The target was a ParE-like toxin domain-containing protein from Cyanobacteriota, possibly a single domain of it.

Target sequence: MKSFATADFWKAYAELSPEIKEQAQKAYQLWQENSLHPSLHFKKVGKNLWSARISGGYRALALKSGDDYYWIWIGNHDEYESFLN

Starting minibinder, 94 residues: MKKLKSLIKELAKYAKGKLATLVEKLIYHFNIVVANPDDTPTSQSHMLDQVILVIKYMRKHPNDSQKDELDKIADEILSKLPELFKNEPQMSFQ

Modelled complex:
Amino acid sequence: MKSFATADFWKAYAELSPEIKEQAQKAYQLWQENSLHPSLHFKKVGKNLWSARISGGYRALALKSGDDYYWIWIGNHDEYESFLN
Amino acid sequence: MKKLKSLIKELAKYAKGKLATLVEKLIYHFNIVVANPDDTPTSQSHMLDQVILVIKYMRKHPNDSQKDELDKIADEILSKLPELFKNEPQMSFQ
Repeated sequence: MKSFATADFWKAYAELSPEIKEQAQKAYQLWQENSLHPSLHFKKVGKNLWSARISGGYRALALKSGDDYYWIWIGNHDEYESFLN
Repeated sequence: MKKLKSLIKELAKYAKGKLATLVEKLIYHFNIVVANPDDTPTSQSHMLDQVILVIKYMRKHPNDSQKDELDKIADEILSKLPELFKNEPQMSFQ
């Protein structure tokens, strides 16, 4: 299982507050150990598209291909809904 | 075995309008990655951006007559991208 990140993901990540960045790092470590951990709410939200909870107001999106993940976006709830629509 | 380059070219045959422009940019970035296998973090991340942009556009603006075939080609492209990234370290936070 491998994860890759887009330049757009890193740009969005860089704009996060230090607290949310720390929560994203912890969520990623937890996801690597157990993607089924209940706090992650890791779920399919579209074709090949998966969502992970970073915190109460923040999400990350990945495209799944086989056993590999392409992390394409991270941001708040309002941006999450706009991205999907 | 179908190579990633041939898949991108196949996608280009079906692409029209704005999608064709996005696919031409994908070809550009692909050629940079192939030509510079050791310049991995920047070139690969930009190519991945462009792949995702193409896929997002296709899913938001489906081509009514060719949607299923374009989706199939896009899925195959996603499945073969790791062949380009085999010398790139996996995602890590710094």

Every structure and binding outcome described here was computed, not measured.

With Met91Phe in the binder's C-terminal loop, predicted affinity for the target decreased. Met91 had formed a backbone hydrogen bond with target Ser3 and nestled among target Ser3, Phe4, Ala5, Phe9, Trp10, Tyr28 and Trp71. The variant could not be placed reliably on the target. A rigid ring may have fitted this largely aromatic pocket less readily than flexible methionine, and the starting design remained the running best.

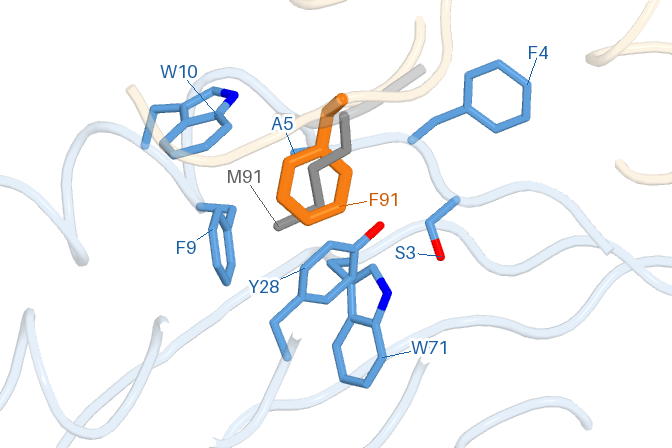
Met91Phe is shown with the old side chain gray, the new one orange and target residues, including Phe9, Trp10, Tyr28 and Trp71, blue. Dashes in these pictures mark polar contacts in a single prediction; a bond that most other predictions lack is treated as absent in the text.

For binding to the target, Ile52Thr in helix 3 with Ser79Ala in helix 4 was predicted to be harmful. Ile52 had rested against target Leu63 and Ile72, and Ser79 had made a backbone hydrogen bond to target Ser65. No dependable binding mode emerged. A smaller, polar threonine plausibly suited the hydrophobic patch poorly, although the two mutations were not separated.

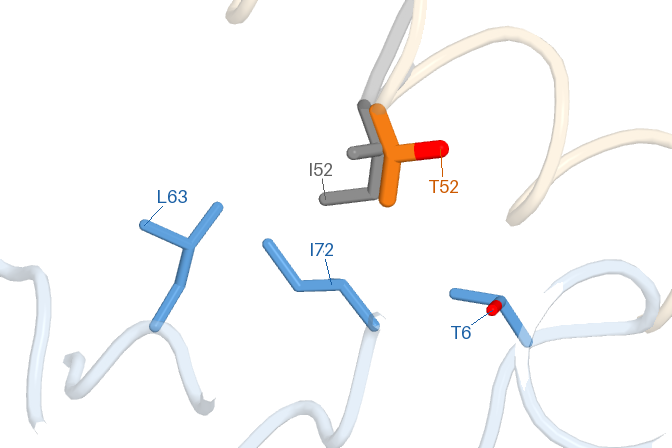
Ile52Thr is overlaid on the earlier pose beside target Thr6, Leu63 and Ile72.

Once Asp49Phe was in helix 3, computed affinity was essentially unchanged. Asp49 had hydrogen bonded to the backbone of target Ala7 and Asp8, but also sat near the like charge of Asp8. Losing the bonds and the repulsion together may have balanced out, though the variant's placement was too uncertain to tell. The mutation was not kept.

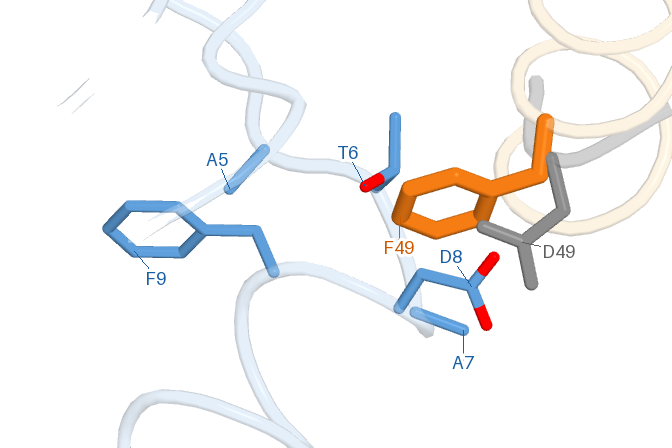
Asp49Phe is overlaid on the earlier pose near target Thr6, Ala7 and Asp8.

Relative to the running best, Phe85Tyr with Gln90Glu was predicted to bind better. In helix 4, Phe85 had contacted target Phe4, whereas Tyr85 lay against target Thr6 and Tyr70, partly polar neighbours that may suit a ring bearing a hydroxyl. Loop residue 90 stayed against target Lys2, now with a complementary charge. The binder also shifted, its Ser45 gaining a hydrogen bond to target Asp8 while its Asp49 left target Ala7. Neither mutation could be credited alone, and both were carried forward.

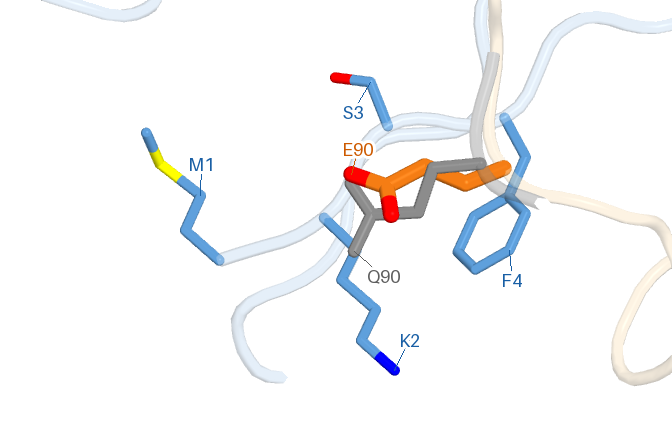
Gln90Glu is shown with target Met1, Lys2, Ser3 and Phe4.

The Met91Phe mutant of this new design was expected to bind about as well as the running best. Phe91 kept methionine's pocket contacts and its backbone bond to target Ser3. The pose shifted, restoring the contact of binder Asp49 with target Ala7 and breaking that of binder Ser45 with target Asp8. The pocket could apparently hold a ring but gained nothing from it, so methionine stayed.

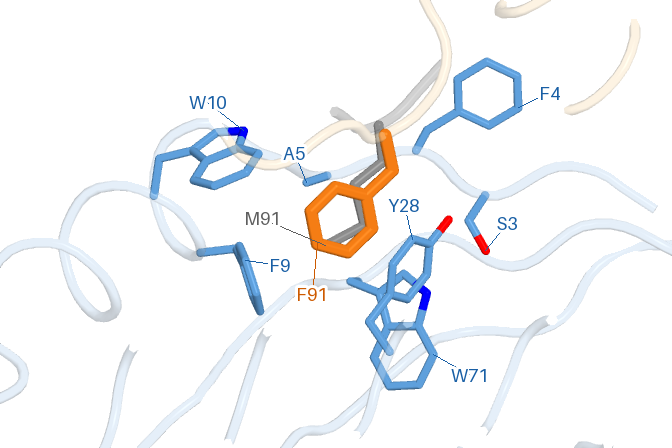
Met91Phe is shown among target Ser3, Phe9, Trp10, Tyr28 and Trp71.

With Gln44Arg in helix 3, predicted affinity stayed about level. Neither glutamine nor arginine made a lasting contact with the target, so the added charge presumably had no partner. The mutation was dropped.

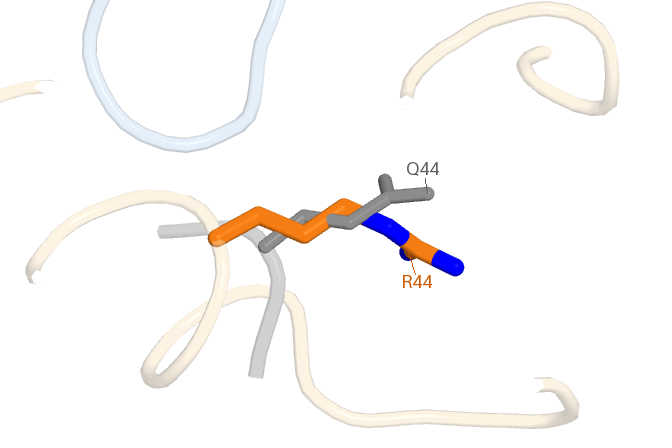
Gln44Arg is shown with no target residue close enough to draw.

For binding to the target, Lys56Arg with Glu90Gln was computed to be inconsequential. In helix 3, arginine leaned on target Phe83 as lysine had, consistent with both offering a long aliphatic stem. Gln90 remained beside target Lys2, and binder Leu48 lost contact with target Thr6. Neither mutation was retained.

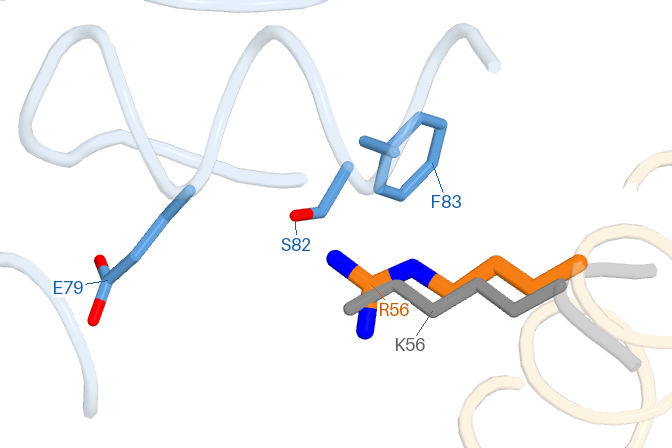
Lys56Arg is shown near target Glu79, Ser82 and Phe83.

Once Met91His was in the sequence, predicted affinity was much lower. Where methionine had filled the pocket lined by target Phe9, Trp10, Tyr28 and Trp71, the histidine variant yielded no trustworthy pose. Burying a polar imidazole among these rings was probably costlier than burying the nonpolar phenylalanine.

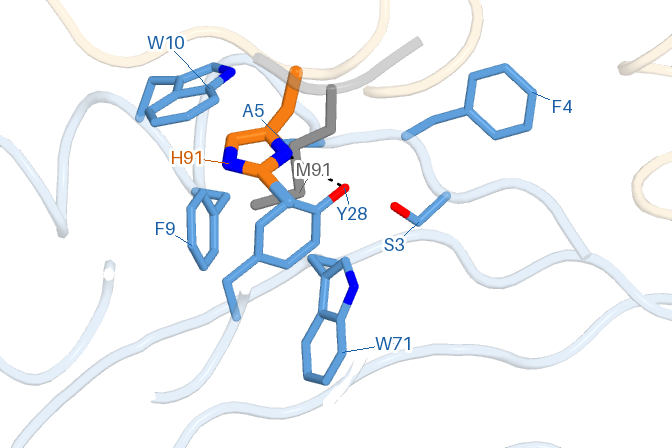
Met91His is shown with target Phe9, Trp10, Tyr28 and Trp71.

Relative to the running best, Arg59Ile in helix 3 was predicted to bind far better. Arg59 had hydrogen bonded to target Lys47 and Asn48 in the starting design, but by now only grazed target Phe83, Leu84 and Asn85. Ile59 lightly touched target Leu63 in a shifted pose. Removing a poorly paired charge near hydrophobic surface may have helped. The contacts alone did not explain the gain, since the changes elsewhere matched those of the neutral Met91Phe variant. This design became the running best.

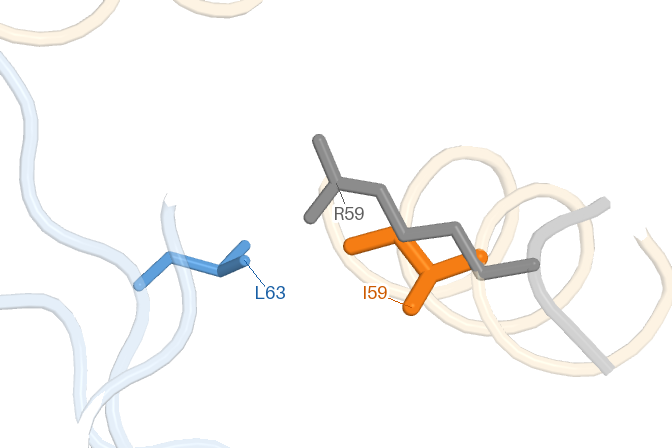
Arg59Ile is shown near target Leu63, with the old binder overlaid on the new pose.

The Ile52Val and Glu90Pro double mutant was expected to bind less avidly than the running best. Valine, one carbon smaller, kept target Thr6 but no longer reached target Leu63 or Ile72. Proline gave up the contact with target Lys2 and a hydrogen bond to the backbone of target Ser3, and only skimmed that strand. Either loss could have been responsible.

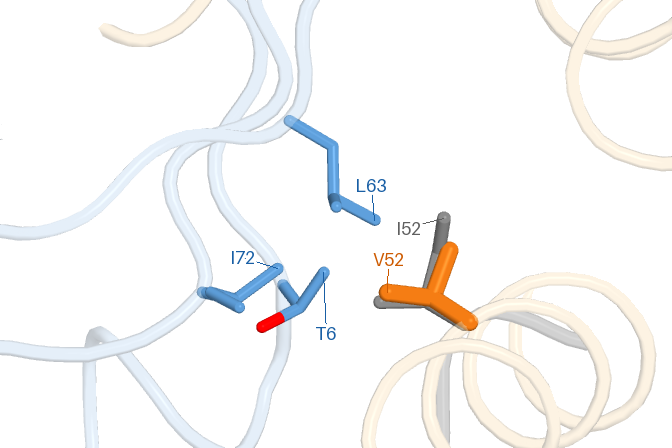
Ile52Val is shown beside target Thr6, Leu63 and Ile72.

With Met91Phe introduced into the Ile59 design, predicted affinity decreased. Phe91 retained the pocket contacts and added a backbone hydrogen bond to target Tyr28. However, binder Ile52 lost target Leu63, and binder Glu90 lost its bond to target Ser3. Accommodating the ring may have required adjustments elsewhere, at a cost that depended on the surrounding design.

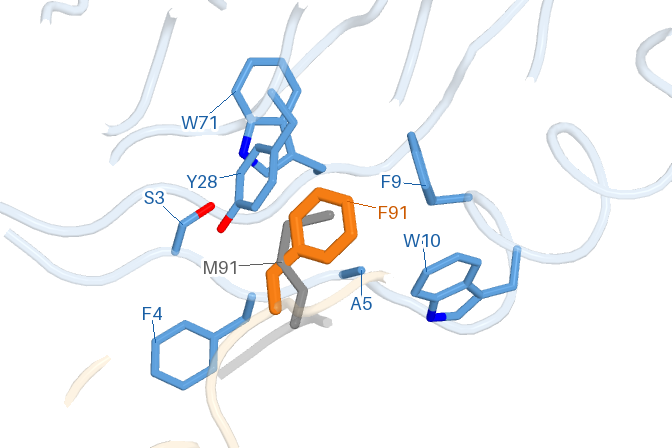
Met91Phe is shown with target Ser3, Phe9, Trp10, Tyr28 and Trp71.

For binding to the target, Glu90Gln alone made little predicted difference and was not adopted. Glutamine preserved the contact with target Lys2 and the bond to target Ser3, and also touched target Phe4. The negative charge therefore seemed dispensable, which pointed indirectly to Phe85Tyr as the source of the earlier paired gain.

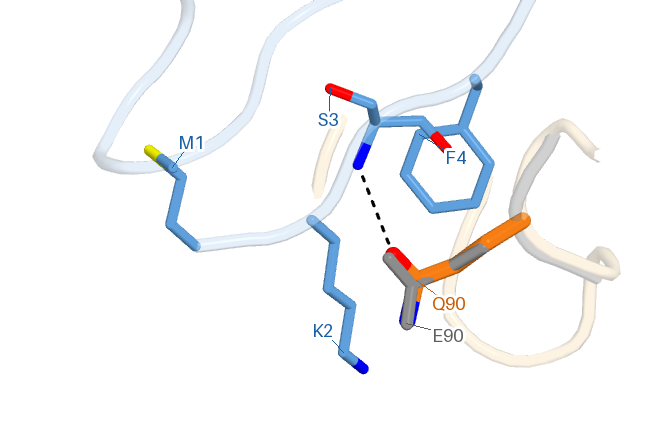
Glu90Gln is shown alongside target Lys2, Ser3 and Phe4.

Once Met91Ile was in the sequence, computed affinity was lower. Isoleucine kept the backbone bond to target Ser3 and most of the pocket, but lost target Trp71. Hydrophobicity alone appeared insufficient, as the shorter, branched side chain probably could not reach as deep as methionine.

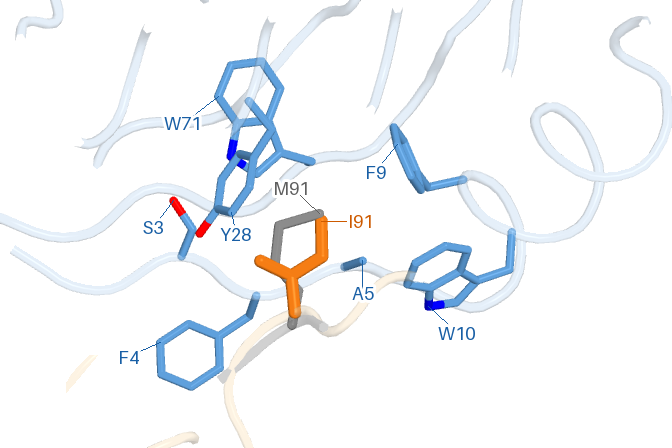
Met91Ile is shown among target Phe9, Trp10, Tyr28 and Trp71.

Relative to the running best, Leu53Ser in helix 3 with Glu88Asp in the loop was predicted to bind far worse. Residue 53 still only brushed target Asp8, and residue 88 still met target Phe4. Along helix 3, however, Asp49 lost its bond to target Ala7, Ile52 lost target Leu63, and Lys56 lost target Phe83. Serine, which is small and favors helices less than leucine, may have unsettled this segment, though its effect was not isolated.

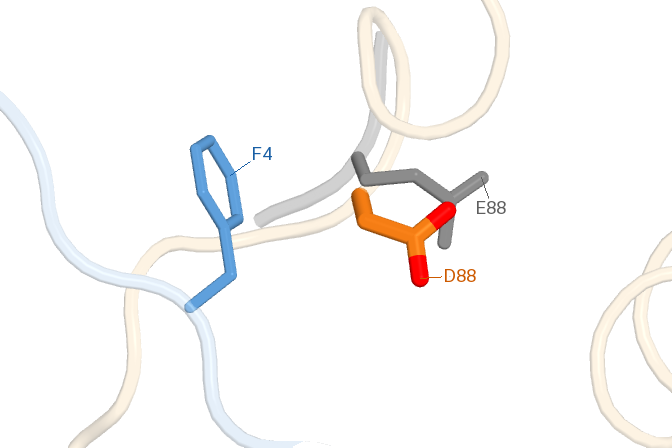
Glu88Asp is shown next to target Phe4.

The Ile52Asn mutant was expected to bind much less avidly than the running best. Isoleucine had packed against target Thr6, Leu63 and Ile72, whereas asparagine made only glancing contact with target Asp8 and Ile72. Binder Asp49 also came away from target Ala7. Together with the threonine and valine variants, this suggested that the patch needed a nonpolar side chain of sufficient size.

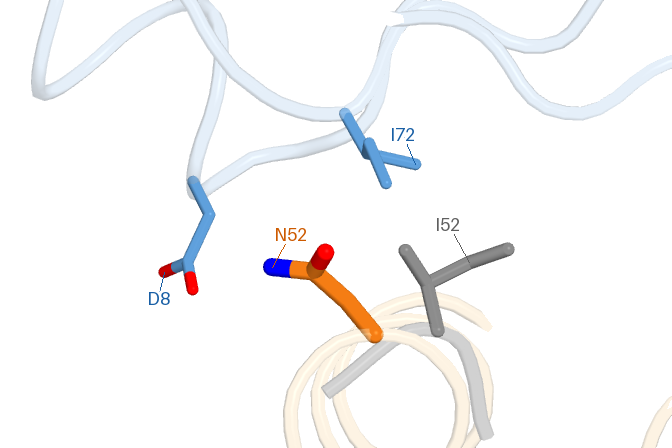
Ile52Asn is shown near target Asp8 and Ile72, with the old binder overlaid on the new pose.

With Pro82Ser in helix 4, predicted affinity fell sharply. Proline had sat against target Ser65. In the variant, Ser82 and its neighbour Leu81 instead made backbone hydrogen bonds to target Tyr70. These contacts did not account for so large a loss, but proline's rigid ring may have maintained a local shape that fitted the target.

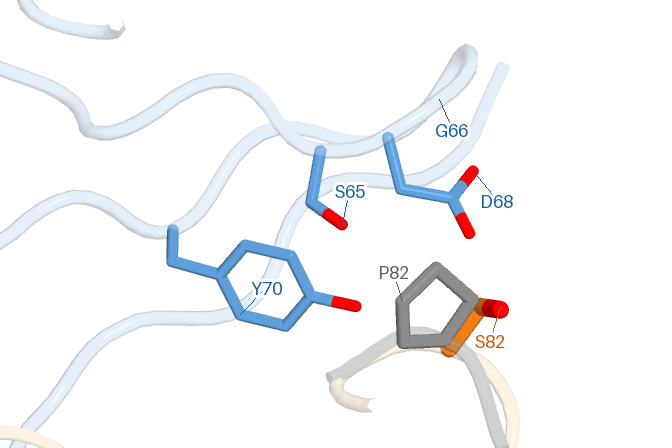
Pro82Ser is shown with target Ser65, Gly66, Asp68 and Tyr70.

For binding to the target, Gln50Met in helix 3 was predicted to be highly beneficial, and it was carried forward. Neither side chain made steady contact with the target. Nearby, binder Leu48 replaced Ile52 against target Thr6, binder Ile55 gained target Lys47, and binder Asp49 left target Ala7 and lay near the like charge of target Asp8. These mixed changes offered no clear explanation. Methionine may have acted indirectly, by stabilizing the helix or its packing within the binder.

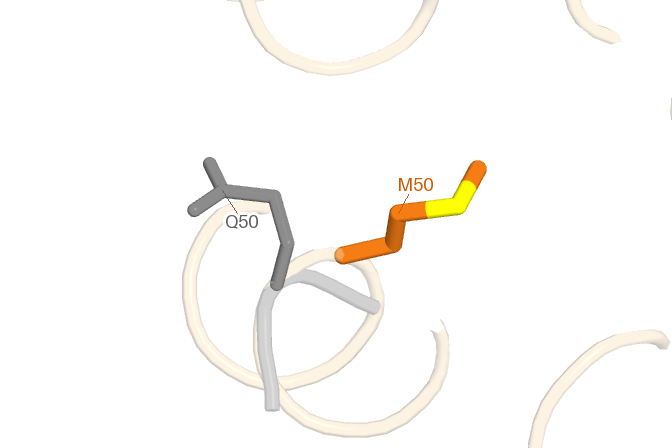
Gln50Met is shown with the old binder overlaid on the new pose and no target residue within drawing range.

Once Lys60Ala in helix 3 and Ala74Met in helix 4 were in the sequence, modelled affinity was lower. Ala60 lost lysine's contact with target Asn85. Met74 touched target Lys47 as alanine had, but binder Ile55 and Met58 lost that lysine, and binder Ile59 lost target Gly46. The larger residue may have crowded this target loop, although the truncation at position 60 could also have contributed.

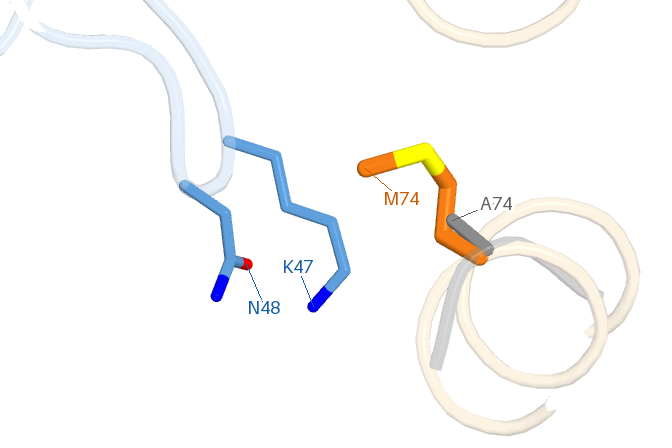
Ala74Met is shown beside target Lys47 and Asn48.

Relative to the running best, Ile59Leu with Leu81Trp was predicted to bind worse. Ile59 had fitted against target Gly46, while leucine only loosely approached target Val45, Gly46 and Leu84. In helix 4, Trp81 kept leucine's contact with target Tyr70, but nearby binder Leu78 lost target Leu63. Altered branching at position 59 or extra bulk at 81 could have loosened the fit.

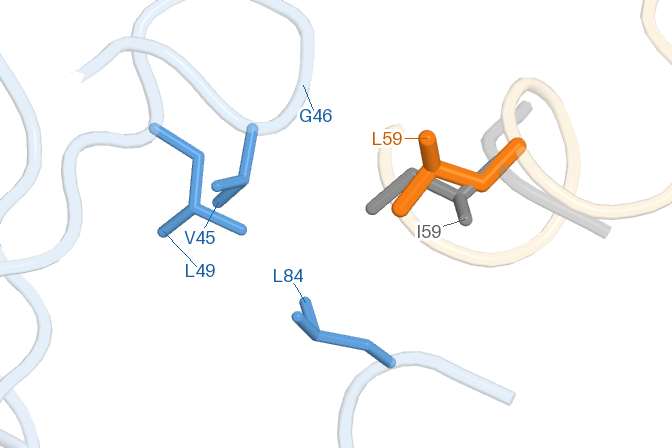
Ile59Leu is shown with target Val45, Gly46, Leu49 and Leu84.

The best design overall carried Gln50Met, Arg59Ile, Phe85Tyr and Gln90Glu. It had a confidently modelled interface and was predicted to bind far better than the starting design.

Final sequence: MKKLKSLIKELAKYAKGKLATLVEKLIYHFNIVVANPDDTPTSQSHMLDMVILVIKYMIKHPNDSQKDELDKIADEILSKLPELYKNEPEMSFQ

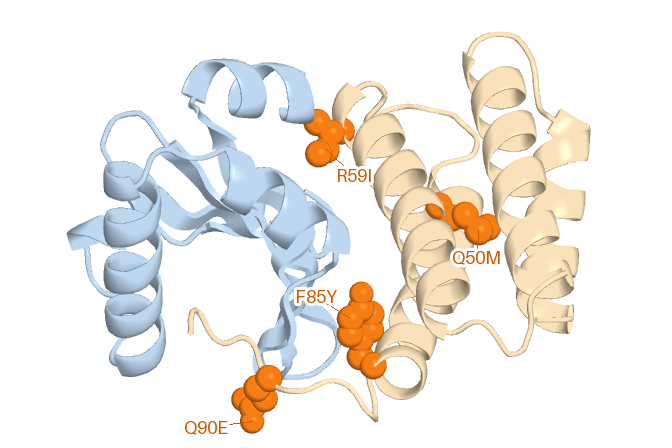
The final complex is shown with the target pale blue, the binder pale orange and the side chains that differ from the start as orange spheres.

Overall, the predictions favored a binder that engaged this target through its C-terminal loop and helices 3 and 4. In the loop, Met91 paired its backbone with target Ser3 and reached target Trp71 in the aromatic pocket, while Phe93, which was never varied, lay against target Phe9, Trp10, Tyr13 and Tyr28. Position 91 did best with a long, flexible, nonpolar side chain: phenylalanine at most matched it, isoleucine was worse and histidine far worse. Position 90, beside target Lys2, accepted glutamate or glutamine.

In helix 3, the predictions favored isoleucine at 52 against target Ile72 and Phe83, isoleucine over arginine at 59 beside target Gly46, and methionine at 50 despite its lack of steady target contact. Position 56 took lysine or arginine against target Phe83. In helix 4, they favored Pro82 and probably Tyr85, which finally lay against target Phe4 and Tyr70. Binder Asp71 and Asp75 formed salt bridges with target Lys47, though their importance was not tested.

The predictions argued most clearly against polar replacements at binder positions 52 and 91 and against serine at 82. On the weaker evidence of paired mutations, they also disfavored shrinking Ile52, Leu53, Lys60 or Glu88, enlarging Ala74 or Leu81, and placing leucine at 59 or proline at 90.